A tryptophan, the only one in the target, lies on a strand between two valines, at a site that also offers threonines, arginines and a glutamate. The target is a DUF35 domain-containing protein from Actinomycetaceae, and the binder is an antibody Fv.

Target sequence: MATPVWVTGDIIAITYPGAPGGNGAHTPEVRIAVETTAGLLTLIFQGRRTIDCVRVGDRIRARIVPLRRRGVLVAYNPEYIVL

Starting design: VH: EVQLVESGGGLIQPGGSLRLSCAASGLFDDYLAYSWVRQAPGKGLEWVSVISFSGKTKYADSVKGRFTISRDNSKNTLYLQMNSLRAEDTAVYYCARLDYFYMSWGQGTLVTVSS VL: DIQMTQSPSSLSASVGDRVTITCQASQDVGRDLNWYQQKPGKAPKLLIYDASKLHTGVPSRFSGSGSGTDFTFTISSLQPEDIATYYCQQTFDAPLTFGQGTRLEIK

Structure prediction before any mutation:
Amino acid sequence: MATPVWVTGDIIAITYPGAPGGNGAHTPEVRIAVETTAGLLTLIFQGRRTIDCVRVGDRIRARIVPLRRRGVLVAYNPEYIVL
Amino acid sequence: EVQLVESGGGLIQPGGSLRLSCAASGLFDDYLAYSWVRQAPGKGLEWVSVISFSGKTKYADSVKGRFTISRDNSKNTLYLQMNSLRAEDTAVYYCARLDYFYMSWGQGTLVTVSS
Amino acid sequence: DIQMTQSPSSLSASVGDRVTITCQASQDVGRDLNWYQQKPGKAPKLLIYDASKLHTGVPSRFSGSGSGTDFTFTISSLQPEDIATYYCQQTFDAPLTFGQGTRLEIK
């Protein structure tokens, strides 16, 4: 079982979901791309279309359980602090 | 698991140039940062340079303007171009892969700058 | 740049002793601090990451604590194979600076 760790970086992009699909069961996700000192981290917030008080250029610290998707570190619904 | 092997070290006179290579055997991760760290004989570890997954570079002040880090993801190779070498650049040079909360290290290659 | 200051710079202790090394950052680095062991002629080996988490395969006699600017590394019962130089490193922001090192010797 992976132990949660804190990872810090700069938000370089925020991707919001598009309009709801007509015939697909799509859970909306807000994706935040974070450039860390070690590499790319993607934060995925499921069940949301927006996320408040977070902007590109903010420094963010997230508590993640490390999970790798295609070489990218990914975290689902992490706890975080905007610094 | 990645194995990192440095090469290109040797003896050079002050003012000379060398290019270090770091070959990865195993998965060279395009989304991770890679770094050079050096250690002068009998001294501590000194961070030299990092290249991010997006190609952004940063350098220690002691090497800025003289050293250039680069990566070739298609060849799984990290490079350090070292120009205008000085005696204080004498060190073992390690390449390292940054893996979010630790570094994976190569075995190092020795650079000696001596007249 | 974030400066990392280790204390002491060298240390002599007996087998079985508790050994403590400290590391101080010039600014808040949260828990983004690693500890390495380096034996002569070898690359550094990671012992502790995220201030307090043991890397895989590291004996439990090694531990780390602290956050912010003040960090402590402890060997609870020194073993002969622990002769090495120990380094802290902040991983909060580039340049990812190291402490100057602590040389540990057995009496």

All structures and outcomes here come from a predictive model, not from experiment, and real binding may differ. Binder residues are marked HC for the heavy chain or LC for the light chain, while unmarked residues belong to the target. Numbering runs sequentially along each chain. Each candidate is built on the current lead and compared with it.

The first candidate makes HC S52L in CDR-H2, and predicted affinity rises sharply. The starting design cannot be placed reliably on the target, so there are no earlier contacts to compare. HC Leu52 rests against Glu35, plausibly covering the carbon stem of the glutamate, which a serine would be too small to do. This design becomes the current lead.

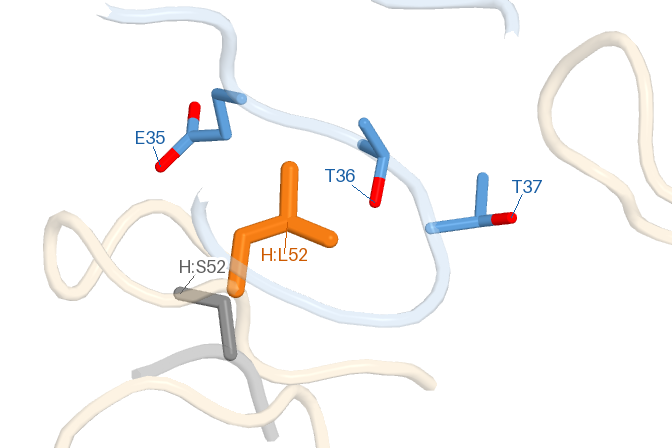
HC S52L is shown with the old side chain in gray, the new one in orange, and target residues Glu35, Thr36 and Thr37 in blue. Only one of the repeated predictions is pictured each time, with dashes for its possible hydrogen bonds; some don't hold up in repeat predictions, and the text doesn't count them.

Combining HC F53Y in CDR-H2 with HC L98G and HC Y100I in CDR-H3 gives a candidate that ranks higher. HC Tyr53 lies against Ile12 and Leu40, as the phenylalanine did. HC Gly98 nearly loses touch with Ala38, and HC Ile100 leaves that residue while keeping Val7 and Leu73. Less crowding around Ala38 may help, though no single edit can be credited. All three are carried forward.

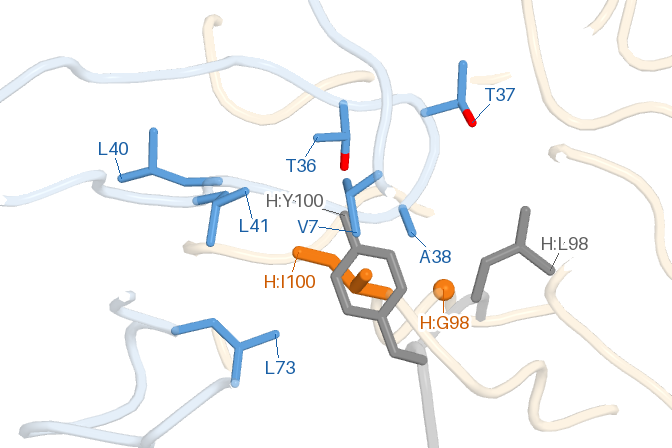
HC Y100I and HC L98G are shown with target residues including Val7, Ala38 and Leu73.

HC A33M, in CDR-H1, is predicted to impair binding. The alanine sits against Thr37 and Ala38, whereas methionine keeps only Thr37. Farther away, LC Asp93 gains contact with Arg59, but LC Arg31 leaves Trp6, and LC Asp50 loses both Val5 and its hydrogen bond to the Trp6 backbone. The longer side chain seems to shift the whole Fv, so alanine stays.

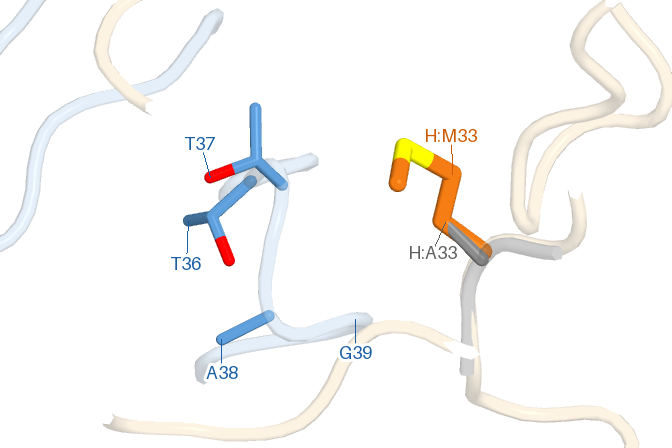
HC A33M is shown beside the target's Thr36 to Gly39.

With HC Y53T, predicted affinity falls. Threonine makes a hydrogen bond to Glu35 and touches Gly39 and Leu40, but it gives up the tyrosine's contact with Ile12. The new polar bond apparently does not repay the loss of a ring that spans the hydrophobic Ile12 and Leu40.

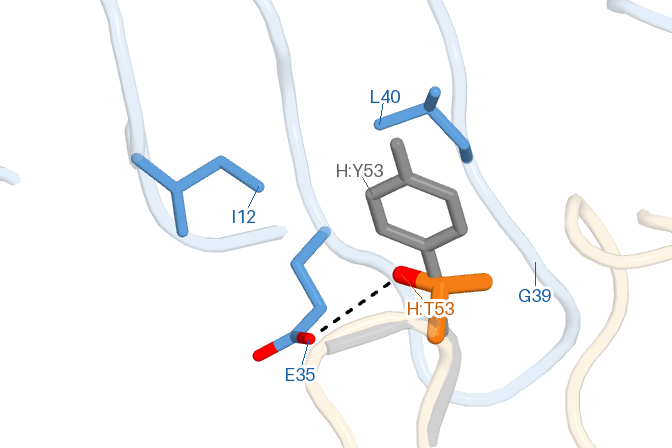
HC Y53T appears with Ile12, Glu35, Gly39 and Leu40.

The candidate carrying HC A33I ranks far lower. Isoleucine keeps the alanine's contacts with Thr37 and Ala38 and adds Gly39, so lost contact does not explain the result. Together with the methionine result, this suggests a tight space against the target loop, where a side chain that branches near the backbone is especially awkward.

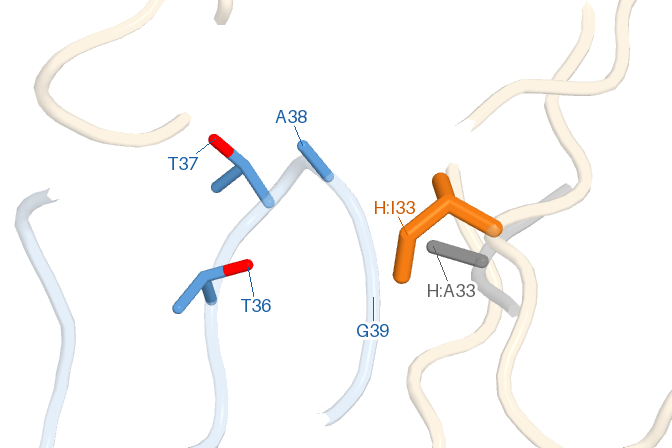
HC A33I is drawn next to Thr36, Thr37, Ala38 and Gly39.

HC K56L, in CDR-H2, leaves predicted affinity essentially unchanged. Lysine and leucine each only graze Glu35. The lysine makes no salt bridge despite the opposite charge nearby, so there is probably little to lose by removing it. The edit is not kept.

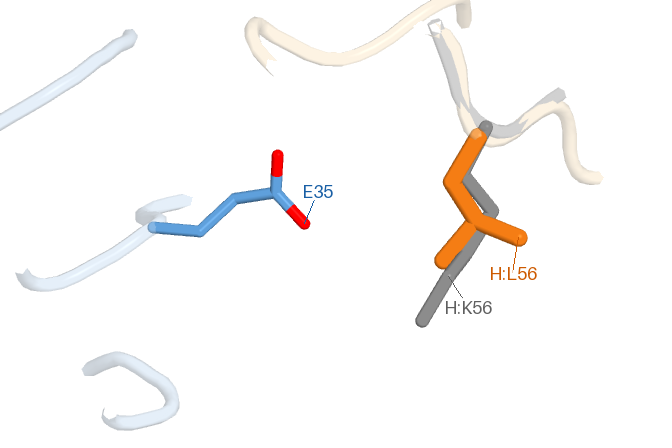
HC K56L is shown with Glu35.

For HC I100P and HC F101R in CDR-H3, together with LC G30R in CDR-L1, the predicted effect is negative. HC Pro100 keeps Val7 and Leu73 and adds Ala38 and Pro66. HC Arg101 retains the phenylalanine's partners, Val5 and Pro66, and hydrogen bonds to the Thr3 backbone. LC Arg30 lies against Arg61, which the glycine only brushed.

Among the other shifts, LC Asp32 gains a salt bridge to Arg61, HC Lys58 comes near the like-charged Arg59, and LC Arg31 and LC Lys53 lose their packing against Trp6 and Val5, respectively. Positive charge may be unwelcome beside hydrophobic residues and arginines, but the proline could also contribute.

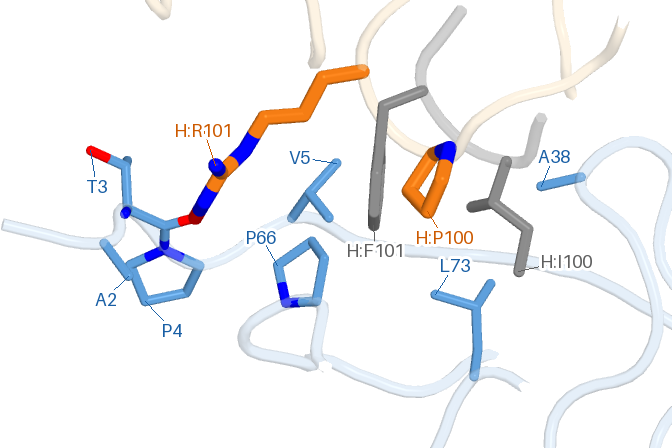
HC I100P and HC F101R appear with target residues including Thr3, Val5, Pro66 and Leu73.

A candidate with HC L52K, HC I100L and the CDR-L3 edit LC D93T ranks lower. HC Lys52 meets Glu35 as the leucine did, without forming a salt bridge. HC Leu100 adds Pro66 to Val7 and Leu73, and LC Thr93 is as marginal to Arg59 as the aspartate was. These similar contacts do not explain the drop.

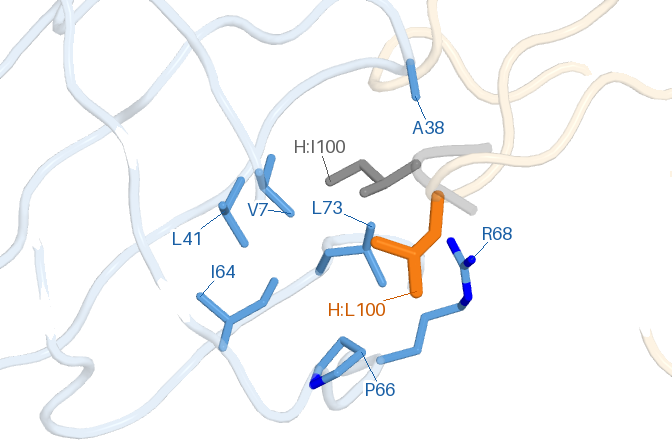
HC I100L is shown with target residues including Val7, Pro66 and Leu73.

Pairing HC F28Y in CDR-H1 with LC F92D in CDR-L3 is predicted to improve binding. HC position 28 has no consistent target contact before or after. LC Phe92 lay against Thr8 and Leu83, with a backbone hydrogen bond to Arg59. The aspartate gives up Leu83, keeps the rest, and adds a hydrogen bond to Thr8 and salt bridges to Arg59 and Arg61.

Nearby, LC Asp28 gains a salt bridge and a backbone hydrogen bond to Arg61, and LC Asp93 settles against Arg59. Matching this basic patch with an acid is the likeliest explanation, although neither edit is tested alone. Both enter the current lead.

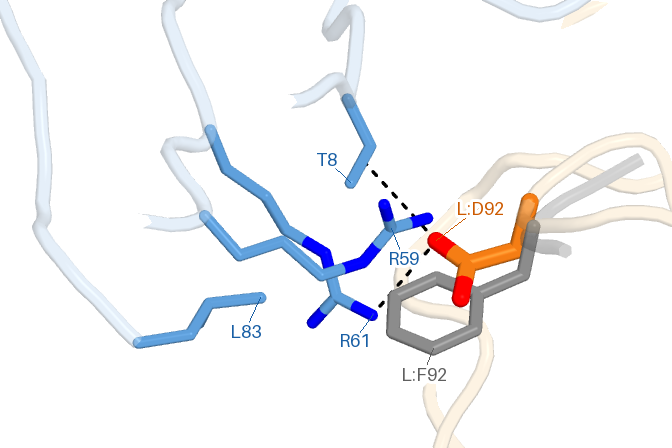
LC F92D is drawn with Thr8, Arg59, Arg61 and Leu83.

The predicted effect of LC K53T, in CDR-L2, is about neutral. The lysine hydrogen bonds to the Pro4 backbone and leans on Val5, while threonine merely skims Thr3. These contacts near the target's N terminus appear to contribute little. The current lead keeps its lysine.

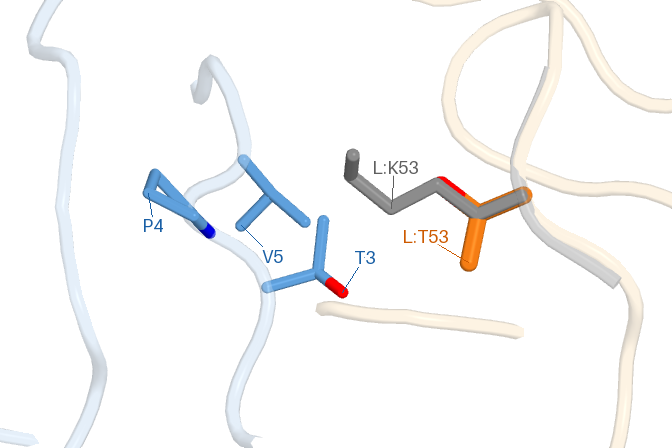
LC K53T appears beside Thr3, Pro4 and Val5.

When HC Y53F is joined by LC L96H in CDR-L3, predicted affinity falls. HC Phe53 holds Leu40 but loses Ile12, and LC His96 touches Thr37 as the leucine did. HC Ala33 trades Ala38, including their backbone hydrogen bond, for Thr37, and LC Thr91 loses its backbone hydrogen bond to Thr37. New contacts from HC Ile100 to Ala38 and Pro66 apparently do not compensate. Either edit could be disturbing the fit around this loop.

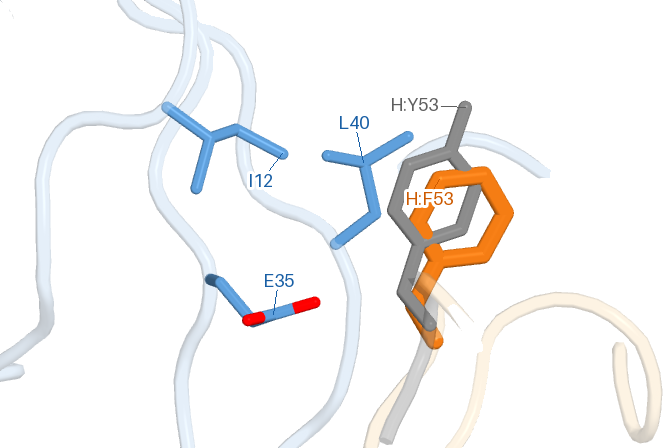
HC Y53F is shown with Ile12, Glu35 and Leu40.

HC Y53H with LC V29M, in CDR-L1, ranks lower than the current lead. HC His53 keeps Leu40 without reaching Ile12, and LC position 29 stays at the fringe of Arg61. LC Asp32 gains a salt bridge to Arg61, but those from LC Asp28 to Arg61 and LC Asp92 to Arg59 disappear, and HC Phe101 leaves Val5. The smaller, more polar ring may suit its hydrophobic partners less well, though the methionine may share responsibility.

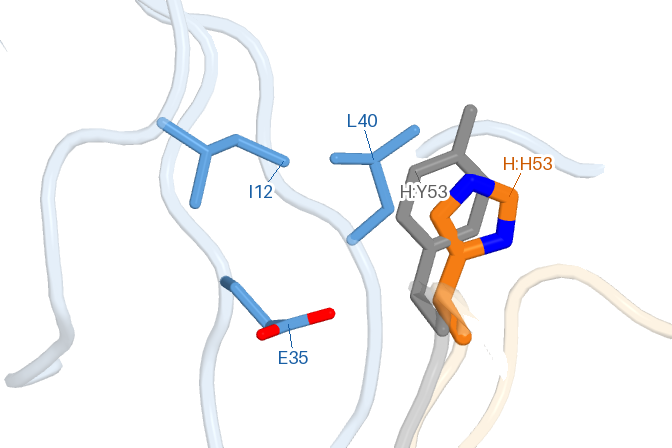
HC Y53H is drawn alongside Ile12, Glu35 and Leu40.

Together, HC L52G, HC G98L and LC K53N have a strongly negative predicted effect. HC Gly52 all but loses Glu35, HC Leu98 regains Ala38, and LC Asn53 retains only faint contact with Thr3, Pro4 and Val5. HC Tyr53 gains a backbone hydrogen bond to Glu35 and LC Tyr49 reaches Val5, while LC Asp92 loses its salt bridge to Arg59. Given the large effect of introducing HC Leu52, its removal is the main suspect, but it is not isolated here.

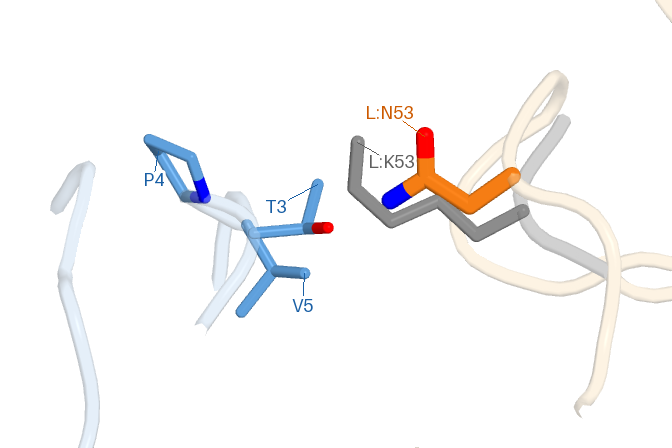
LC K53N is shown near Thr3, Pro4 and Val5.

With LC A94P in CDR-L3, the candidate ranks about level with the current lead. Proline sits against Thr37, which alanine scarcely reached, but HC Phe101 loses Val5 and LC Asp92 loses its packing against Thr8. The gain and losses may cancel, and the edit is not adopted.

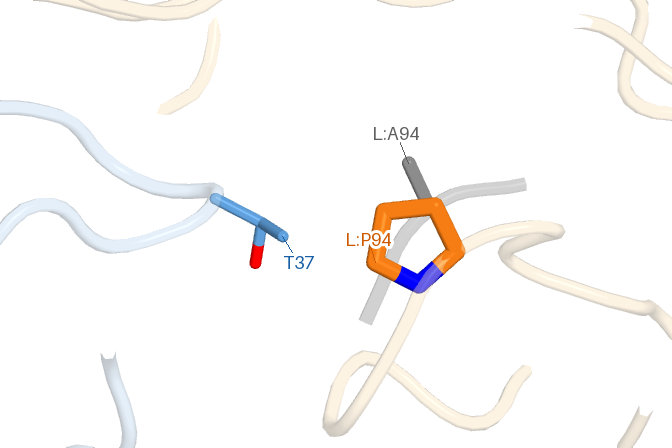
LC A94P appears with Thr37.

The combination of HC A33P, HC F101H and the CDR-L2 edit LC D50S is predicted to impair binding. HC Pro33 touches Thr37 and Ala38 but loses the backbone hydrogen bond to Ala38, consistent with proline's lack of an amide hydrogen. HC His101 keeps only Pro66, where phenylalanine also covered Val5, Val7 and Ile64. LC Ser50 loses the bond to the Trp6 backbone and most contact with Val5. HC Ile100 spreads onto Val5, Ala38 and Pro66, but HC Tyr53 leaves Ile12 and LC Asp92 no longer forms a salt bridge to Arg59. Any of these losses could matter.

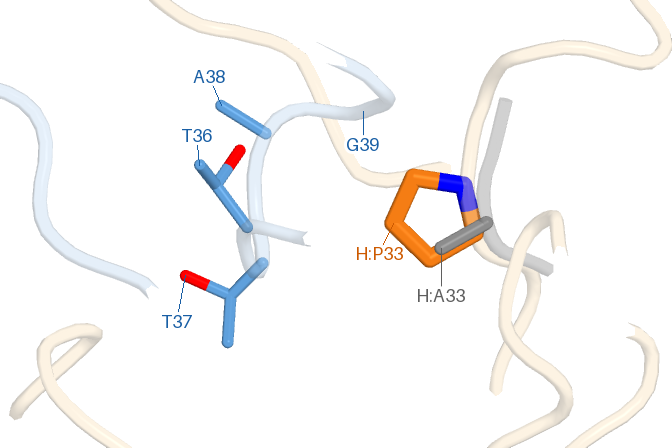
HC A33P is shown beside Thr36, Thr37, Ala38 and Gly39.

The best design overall carries HC F28Y, HC S52L, HC F53Y, HC L98G, HC Y100I and LC F92D. It ranks far higher than the start, and its interface is predicted with moderate confidence.

Final design: VH: EVQLVESGGGLIQPGGSLRLSCAASGLYDDYLAYSWVRQAPGKGLEWVSVILYSGKTKYADSVKGRFTISRDNSKNTLYLQMNSLRAEDTAVYYCARGDIFYMSWGQGTLVTVSS VL: DIQMTQSPSSLSASVGDRVTITCQASQDVGRDLNWYQQKPGKAPKLLIYDASKLHTGVPSRFSGSGSGTDFTFTISSLQPEDIATYYCQQTDDAPLTFGQGTRLEIK

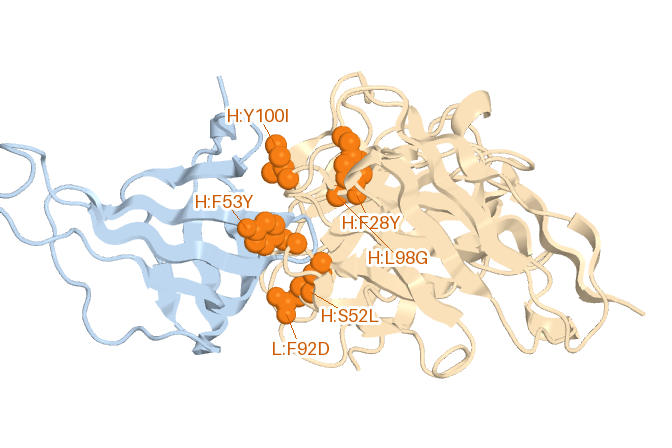
The whole final complex shows the target in pale blue and the binder in pale orange, with side chains that differ from the start as orange spheres.

Against this target, the predictions most clearly favor leucine at HC 52, resting on Glu35, and a small alanine at HC 33, whose backbone bonds to Ala38. They also favor tyrosine at HC 53, spanning Ile12 and Leu40. On the weaker evidence of combined edits, they favor glycine at HC 98, isoleucine at HC 100 against Leu73, phenylalanine at HC 101 over Val5, Val7, Ile64 and Pro66, and aspartate at LC 92 facing Arg59 and Arg61. The modelled interface also includes HC Tyr31 on Leu40, HC Ser54 bonded to Glu35 and HC Asp99 paired with Arg68, though no candidate tests them.

The predictions argue against bulk at HC 33 and a short polar residue at HC 53, and more tentatively against polar replacements at HC 101 or added positive charge near the arginines. The edits tried alone at HC 56, LC 53 and LC 94 make little difference. Overall, they favor a binder that covers the hydrophobic patches, meets the arginines with acids and leaves room for the loop at Thr37 and Ala38.